# A nanobody against an HTH arsR-type domain-containing protein

The surface covered by this nanobody ran from a helix across a neighboring strand to loops bearing acidic side chains. It belonged to an HTH arsR-type domain-containing protein from a Chloroflexota bacterium. All structures and binding outcomes here were computed, not measured.

Target sequence: MADIALFGESAVRRQILRTFFARPGIVRHVRELARELGWSATIVGQELDRLERTGILTSERIGRARRYRIDEQSPIASEIRSLVQKTIGIEARIRDTIADLPGIDEAFLYGSYARGDERSTSDLDLFVIGPVDQELLSERLTEAERELGRDINVASYERGELERLRTEGDLFIEQVFDGARVPLISRQATT

Starting nanobody: EVQLQESGGGLVQAGGSLRLSCAASGRTSYVRVMGWFRQAPGKEREFVAEIRWTTESIYYADSVKGRFTISRDNAKNTVYLQMNSLKPEDTAVYYCAARDMFKPFYDYWGQGTQVTVSS

Folding the sequences together gives this model.
């Protein structure tokens, strides 16, 4: 719903955005991208031109080919990335894949993705709090991995276990909670 | 738990080849990454290669790129290390290792298999 409000109803536009925001450093020609997505080069070219005019993508001519990439020079590049990831990208796809599983109290991304220093080969690091069934979680996250083309590592803890580890000064837990985190699921305590 | 069993080690002359195998058993449905490490006498254990299940991504240590190839069978329970153009400095105990989706570190280890490369 939010993806339609922000990016319109164009399936090809959403697919193009998912491609460029799937990893750092993605670069594509029109025909290459059209082949990957199963759309005509004319339709893809029109959408790439629109995304360039709006400042989301940039291009340069190399020989006879025009190559597109995320416009990292945009003064709002980080905000555009956050919007894409939260609505149609990595963060949205992971959240939506697991959101209806019983037992998830909180979930967030951490590690290099959350710090913003990931490499194109980096894994996604997911932290889950709550009494979720690990087999169900694994099945859903395997689906997300395939859709995203990214491996997902999971740290999963029930709240009591997590509190004990924090009290004991567990180094991994301290590093996660001292570091950058990107929330995916947050449930309010009832008081 | 996951149990790992290596095989295929042995004695080979420099320039030769060996193929190591690692069979995983037990609770393997969560396994996501399998790899190879090695430890020469008096040295620390070092990474050699890994393969990821879902994305099929493969990574090698620089010292073995172009000479070693990691692969898996269709059943996803066995991983191979094809070692070509072997050198005396490849002499080590080779360990299979694994991690599942819920373990951010390699927590499962085999017993190791000896590879000796003679000049």
């Amino acid at each position: 719903m939010a993806d339609i409000a922000l990016f319109g109803e164009s399936a090809v536009r959403r697919q193009i955005l998912r491609t460029f925001f799937a990893r750092p450093g993605i670069v594509r020609h029109v025909r290459e991208l059209a082949r990957e997505l199963g759309w005509s080069a004319t339709i893809v070219g029109q959408e790439l031109d629109r995304l360039e005019r709006t400042g989301i993508l940039t291009s340069e001519r190399i020989g006879r080919a025009r190559r597109y990439r995320i416009d990292e020079q945009s003064p709002i590049a980080s905000e555009i990335r956050s919007l894409v990831q939260k609505t149609i990208g990595i963060e949205a796809r992971i959240r939506d894949t697991i959101a209806d599983l019983p037992g998830i109290d909180e979930a967030f991304l951490y590690g290099s993705y959350a710090r913003g220093d990931e490499r194109s080969t980096s894994d996604l690091d997911l932290f889950v709090i709550g009494p979720v069934d690990q087999e169900l979680l694994s099945e859903r996250l395997t689906e997300a991995e395939r859709e995203l083309g990214r491996d997902i590592n999971v740290a999963s803890y029930e709240r009591g276990e997590l509190e004990r580890l924090r009290t004991e000064g567990d180094l991994f837990i301290e590093q996660v909670f001292d570091g950058a985190r990107v929330p995916l699921i947050s449930r309010q305590a009832t008081t | 738990e996951v149990q790992l069993q290596e095989s295929g080690g042995g004695l080979v002359q420099a320039g030769g080849s060996l193929r190591l195998s690692c069979a995983a058993s037990g609770r393997t449905s969560y396994v996501r990454v399998m790899g190879w490490f090695r430890q020469a006498p008096g040295k620390e254990r070092e990474f050699v290669a890994e393969i990821r299940w879902t994305t099929e991504s493969i990574y090698y240590a620089d010292s073995v790129k172009g000479r070693f190839t990691i692969s898996r069978d269709n059943a996803k329970n066995t991983v191979y290390l094809q070692m070509n153009s072997l050198k005396p400095e490849d002499t080590a105990v080779y360990y299979c290792a694994a991690r599942d989706m819920f373990k951010p570190f390699y927590d499962y280890w085999g017993q190791g298999t000896q590879v000796t490369v003679s000049s």

Numbering is sequential along each chain, not by an antibody scheme. In the starting binder's CDR1, Y30 and R32 faced the target helix. In CDR2, R52 formed salt bridges with target D123 and D151. In CDR3, R99 also paired with target D123, while M101 and F102 lay against helix and strand. Each variant was made from, and compared with, the best design so far, called the incumbent.

## R32P/R99F/F102I

The predicted affinity of R32P/R99F/F102I came out behind that of the starting design. Binder R32 and R99 had formed salt bridges with target E145 and D123, which neither replacement could make. No reliable pose emerged, so lost charge pairing was only a plausible cause.

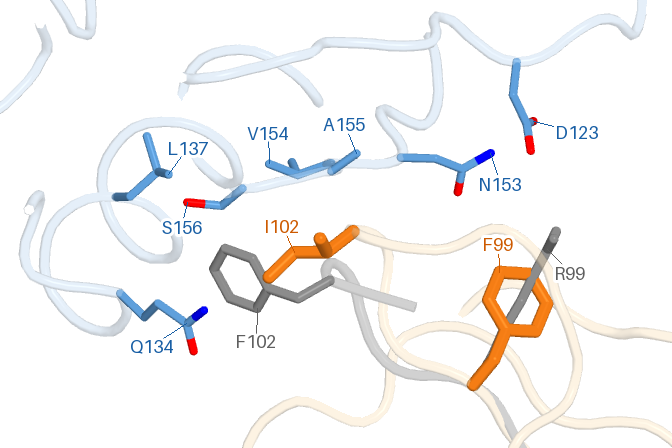
F102I and R99F laid onto the earlier pose near target D123, L137 and V154, with old side chains gray, new ones orange and target residues blue. In every panel, a dashed line is a polar contact in that particular model; the text counts only contacts that most of the models share.

## R52Q/Y59R/R99M

For R52Q/Y59R/R99M, the computed verdict was much weaker binding. Both binder arginines that had paired with target D123 were gone. The new arginine at 59, where tyrosine had contacted target T121, apparently did not compensate, though its placement was uncertain.

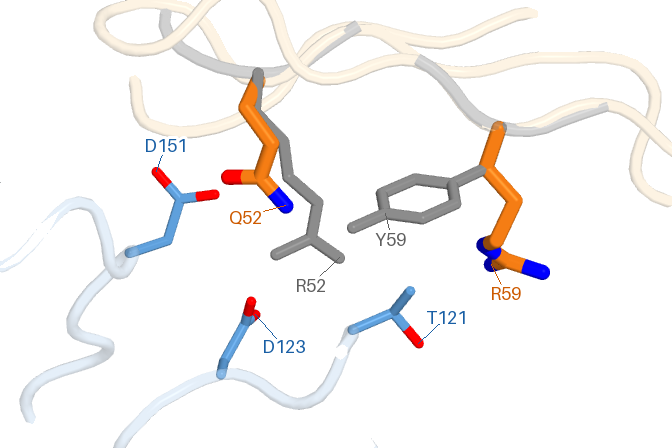
R52Q and Y59R laid onto the earlier pose, with target T121, D123 and D151.

## R27N/S57A/R99W

The modelled outcome of R27N/S57A/R99W was a loss of binding. Binder R27 and S57 had made little or no contact, so suspicion fell on removing the salt bridge from R99 to target D123. The pose was too uncertain to confirm this.

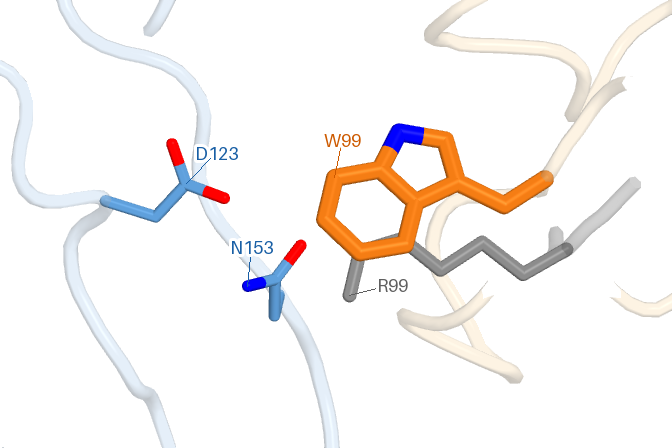
R99W with target D123 and N153.

## R32V/R52F/K103F

Given R32V/R52F/K103F, binding was expected to be greatly diminished, and no dependable complex emerged. Binder K103 had only grazed target V154, but R32 and R52 had between them paired with target E145, D123 and D151. Hydrophobic replacements probably suited those carboxylates poorly.

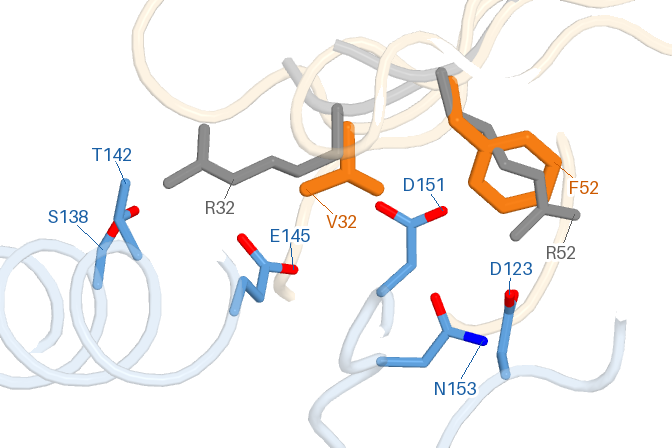
R52F and R32V laid onto the earlier pose, with target D123, E145 and D151.

## Y30N/Y59F/F102L

Y30N/Y59F/F102L produced weaker predicted binding, leaving the starting design as incumbent. Binder Y30 and F102 had laid their rings on the target helix, and Y59 had hydrogen-bonded to the backbone of target T121. Smaller side chains and a missing hydroxyl may have mattered, but the pose was unresolved.

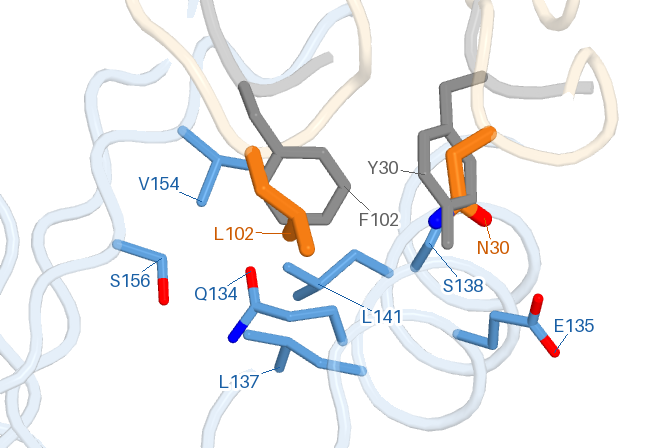
F102L and Y30N with target Q134, E135, L137 and S138.

## Y30F/S57K/D107Y

Once Y30F/S57K/D107Y was introduced, the nanobody was predicted to bind more tightly, and all three edits were carried forward. Binder F30 gave up tyrosine's hydrogen bond to the backbone of target E135, but rested on Q134 as well as E135 and S138. Nearby, binder S29 gained a hydrogen bond to target E135.

Binder K57 only brushed target T121 and G149, and Y107 made no lasting contact, though both edits made the binder more positive toward an acidic site. No single edit could be credited.

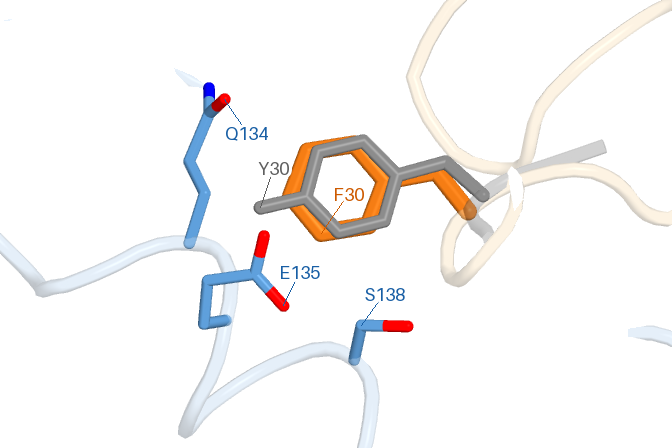
Y30F with target Q134, E135 and S138.

## T55H/K57Q/M101W

Set against the new incumbent, T55H/K57Q/M101W came out far behind in predicted affinity. Binder M101 had nestled against target S138, L141 and V154, with a backbone hydrogen bond to V154. Rigid tryptophan may have been too bulky there, although no trustworthy pose was available to show it.

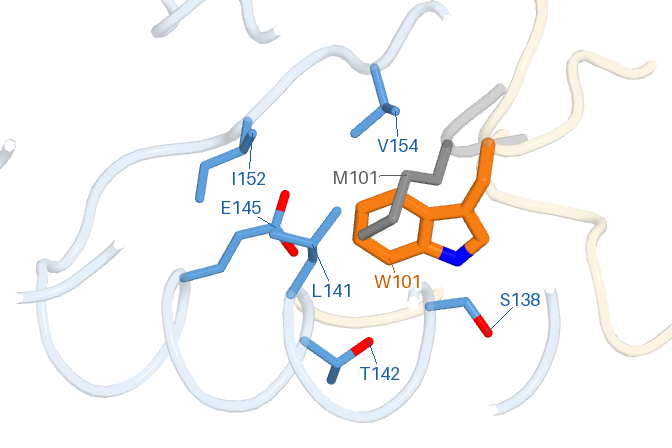
M101W with target S138, L141 and V154.

## S29R/R32K/R52K

The prediction for S29R/R32K/R52K was greatly weakened binding, without a settled pose. Binder R32 had engaged target S138, T142 and E145, while R52 had spanned two aspartates. Lysine kept the charge, suggesting that arginine's reach and branched hydrogen bonding mattered, though S29R could also have been responsible.

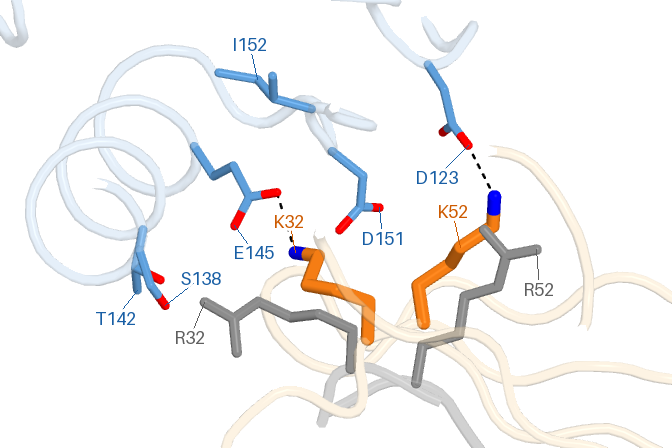
R32K and R52K with target D123, T142, E145 and D151.

## T54I

The outcome of T54I was an improvement in predicted binding, and the edit was kept. Binder T54 had hydrogen-bonded to target E145 and lain against E145 and R146. Isoleucine lost the bond but retained the packing, and binder R32 gained packing on target E145.

This isolated edit won even though binder T55 also lost its hydrogen bond to target D151. A larger nonpolar side chain probably fitted the aliphatic stems of target E145 and R146 better.

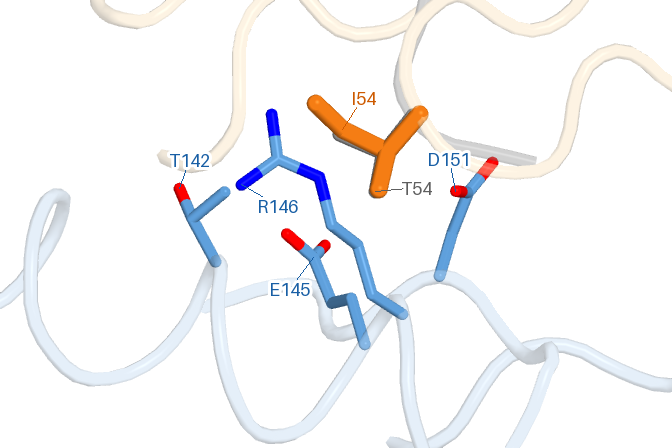
T54I with target T142, E145 and R146.

## F30Y/R99K/F102L

With F30Y/R99K/F102L, expected binding fell sharply below that of the I54 incumbent. The edits restored a hydroxyl beside the target helix, shortened a partner of target D123, and removed the ring covering target Q134, L137 and V154. The binder could not be placed reliably, and these effects were inseparable.

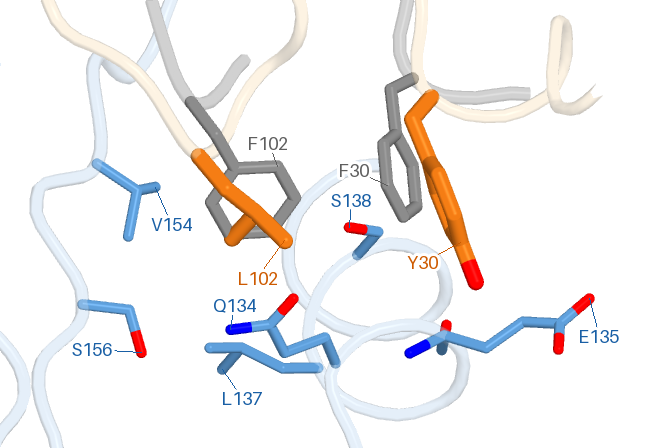
F102L and F30Y with target Q134, E135, L137 and V154.

## F30W/I54H/F105Y

F30W/I54H/F105Y produced much weaker modelled binding. Binder W30 kept the helix packing and added a hydrogen bond to target E135, but binder S29 and R32 lost bonds to target E135 and S138, respectively. Binder H54 only skimmed the surface where isoleucine had packed, and position 105 still made no steady contact. The new bond apparently did not repay these losses.

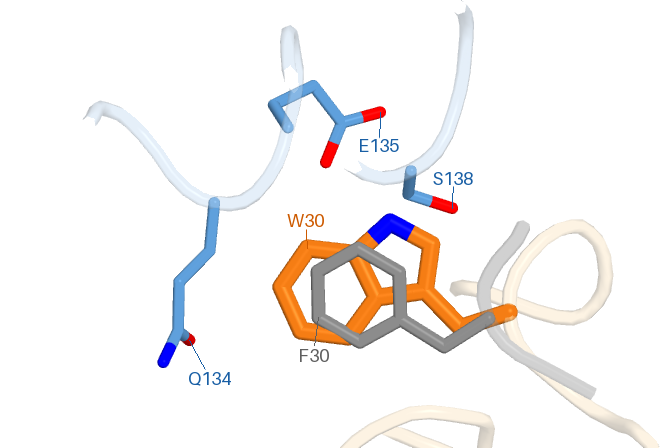
F30W with target Q134, E135 and S138.

## R32T/I54Q/K57Q

With R32T/I54Q/K57Q introduced, the nanobody became a far weaker binder in the prediction, and its pose was doubtful. Threonine was probably too short to replace binder R32 across the target helix. The other edits replaced the nonpolar I54 and a lysine that by then hydrogen-bonded to the backbone of target G149.

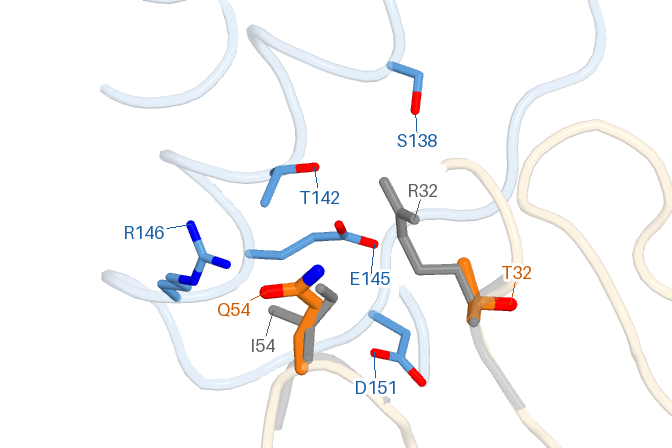
R32T and I54Q laid onto the earlier pose, with target S138, T142, E145 and R146.

## R27K/F30R/F102R

The computed affinity of R27K/F30R/F102R trailed the incumbent's by a wide margin. In the incumbent, binder R27 paired with target E135, F30 covered the helix, and F102 met hydrophobic target L137 and V154. No convincing pose resulted, but added positive charge seemed a poor substitute for aromatic packing.

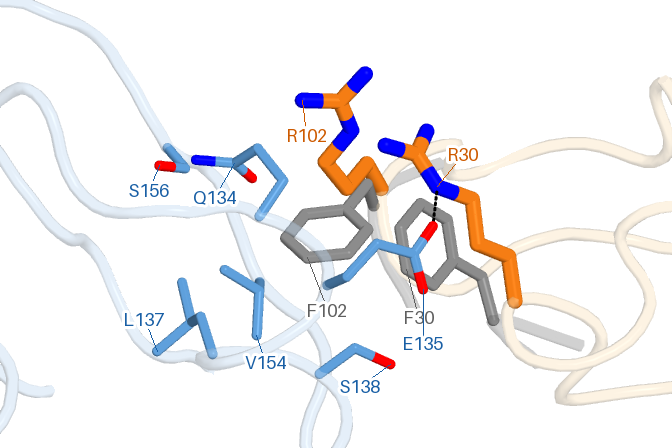
F102R and F30R with target E135, L137 and V154.

## F30H/I54L/R99K

For F30H/I54L/R99K, binding was predicted to weaken. Binder H30 hydrogen-bonded to target E135 and S138 but no longer lay against Q134 or E135. Binder L54 retained target E145 while losing R146, and K99 failed to keep the salt bridge to target D123. Lost packing and charge pairing likely outweighed the new bonds.

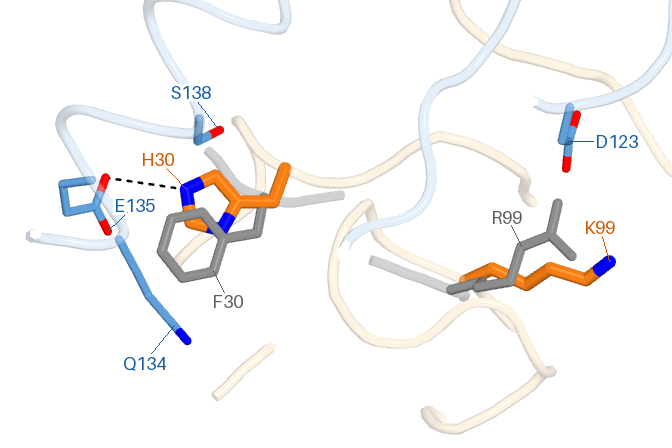
F30H and R99K with target D123, E135 and S138.

## W53L/K103R/Y106L

The modelled result of W53L/K103R/Y106L was improved binding, and this variant became the incumbent. None of these binder positions touched the target consistently, before or after. Elsewhere, binder P104 gained packing on target N153, and M101 lost packing on target V154. The contacts did not clearly explain the gain.

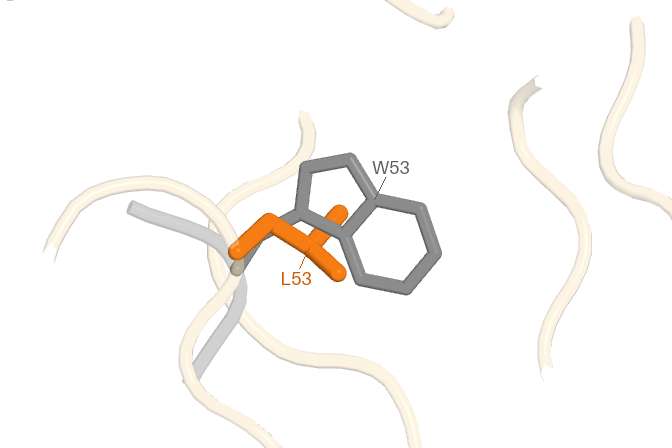
W53L, with no target residue close enough to be drawn.

## R32Y/V33Y/I54S

Given R32Y/V33Y/I54S, expected binding was greatly reduced, and the binder's placement was unclear. Tyrosine could not reproduce the salt bridge from binder R32 to target E145, and serine offered little surface where I54 had covered target T142, E145 and R146. Either could have contributed, as could added bulk at binder position 33.

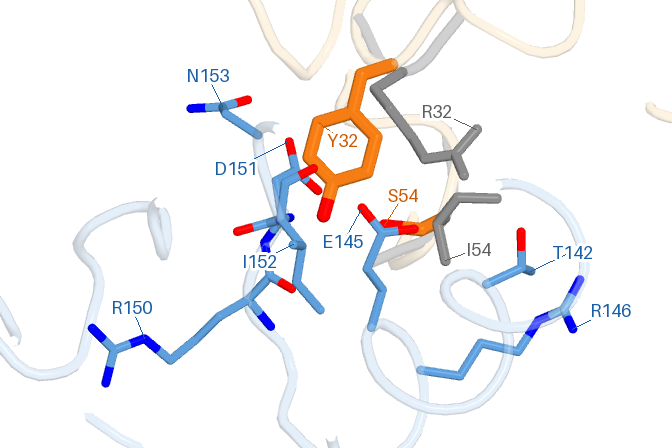
R32Y and I54S laid onto the earlier pose, with target T142, E145 and R146.

## F30L/R32I/F102L

F30L/R32I/F102L produced far weaker predicted binding and no reliable pose. The binder lost both rings that had flanked target Q134, along with the arginine that had bonded to target S138, T142 and E145. Hydrophobic character alone apparently could not replace them.

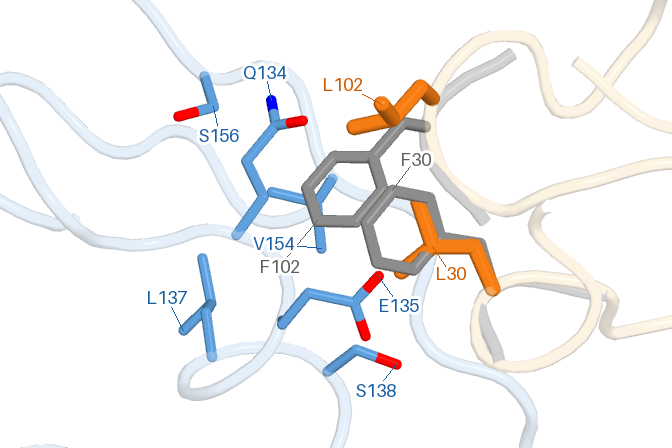
F102L and F30L laid onto the earlier pose, with target Q134, L137, S138 and V154.

## Y30F/W53L/T54I/S57K/K103R/Y106L/D107Y

The best design overall combined these edits. It was predicted to bind far better than the start, with a confidently modelled interface.

Final nanobody: EVQLQESGGGLVQAGGSLRLSCAASGRTSFVRVMGWFRQAPGKEREFVAEIRLITEKIYYADSVKGRFTISRDNAKNTVYLQMNSLKPEDTAVYYCAARDMFRPFLYYWGQGTQVTVSS

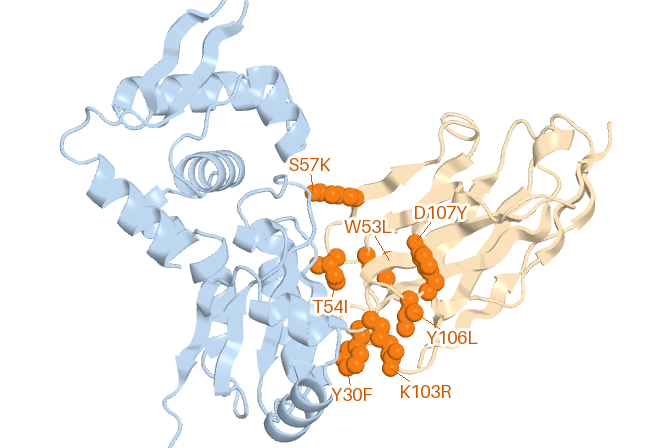
The final complex, with the target pale blue, the binder pale orange and side chains that differ from the start as orange spheres.

The predictions favored arginines facing the target's carboxylates: binder R32 at target E145, with hydrogen bonds to S138 and T142, and binder R52 between target D123 and D151. Every variant replacing binder R99 also lost, although its salt bridge was not among the final contacts.

For packing, they favored phenylalanine at binder 30 over target Q134, E135 and S138, and at binder 102 against target Q134, L137, V154 and S156. Flexible binder M101 lay on target L141 and bonded through its backbone to V154, with binder P104 on target N153. Isoleucine was preferred at binder 54, against target T142, E145 and R146, while binder T55 and K57 met the target loop around G149.

The predictions disfavored replacing the arginines at 32, 52 and 99, even with lysine, as well as tryptophan at 101, polar residues at 54, and trading either phenylalanine for leucine or a charged residue. Only T54I was tested alone, so the other preferences were inferred from combined edits.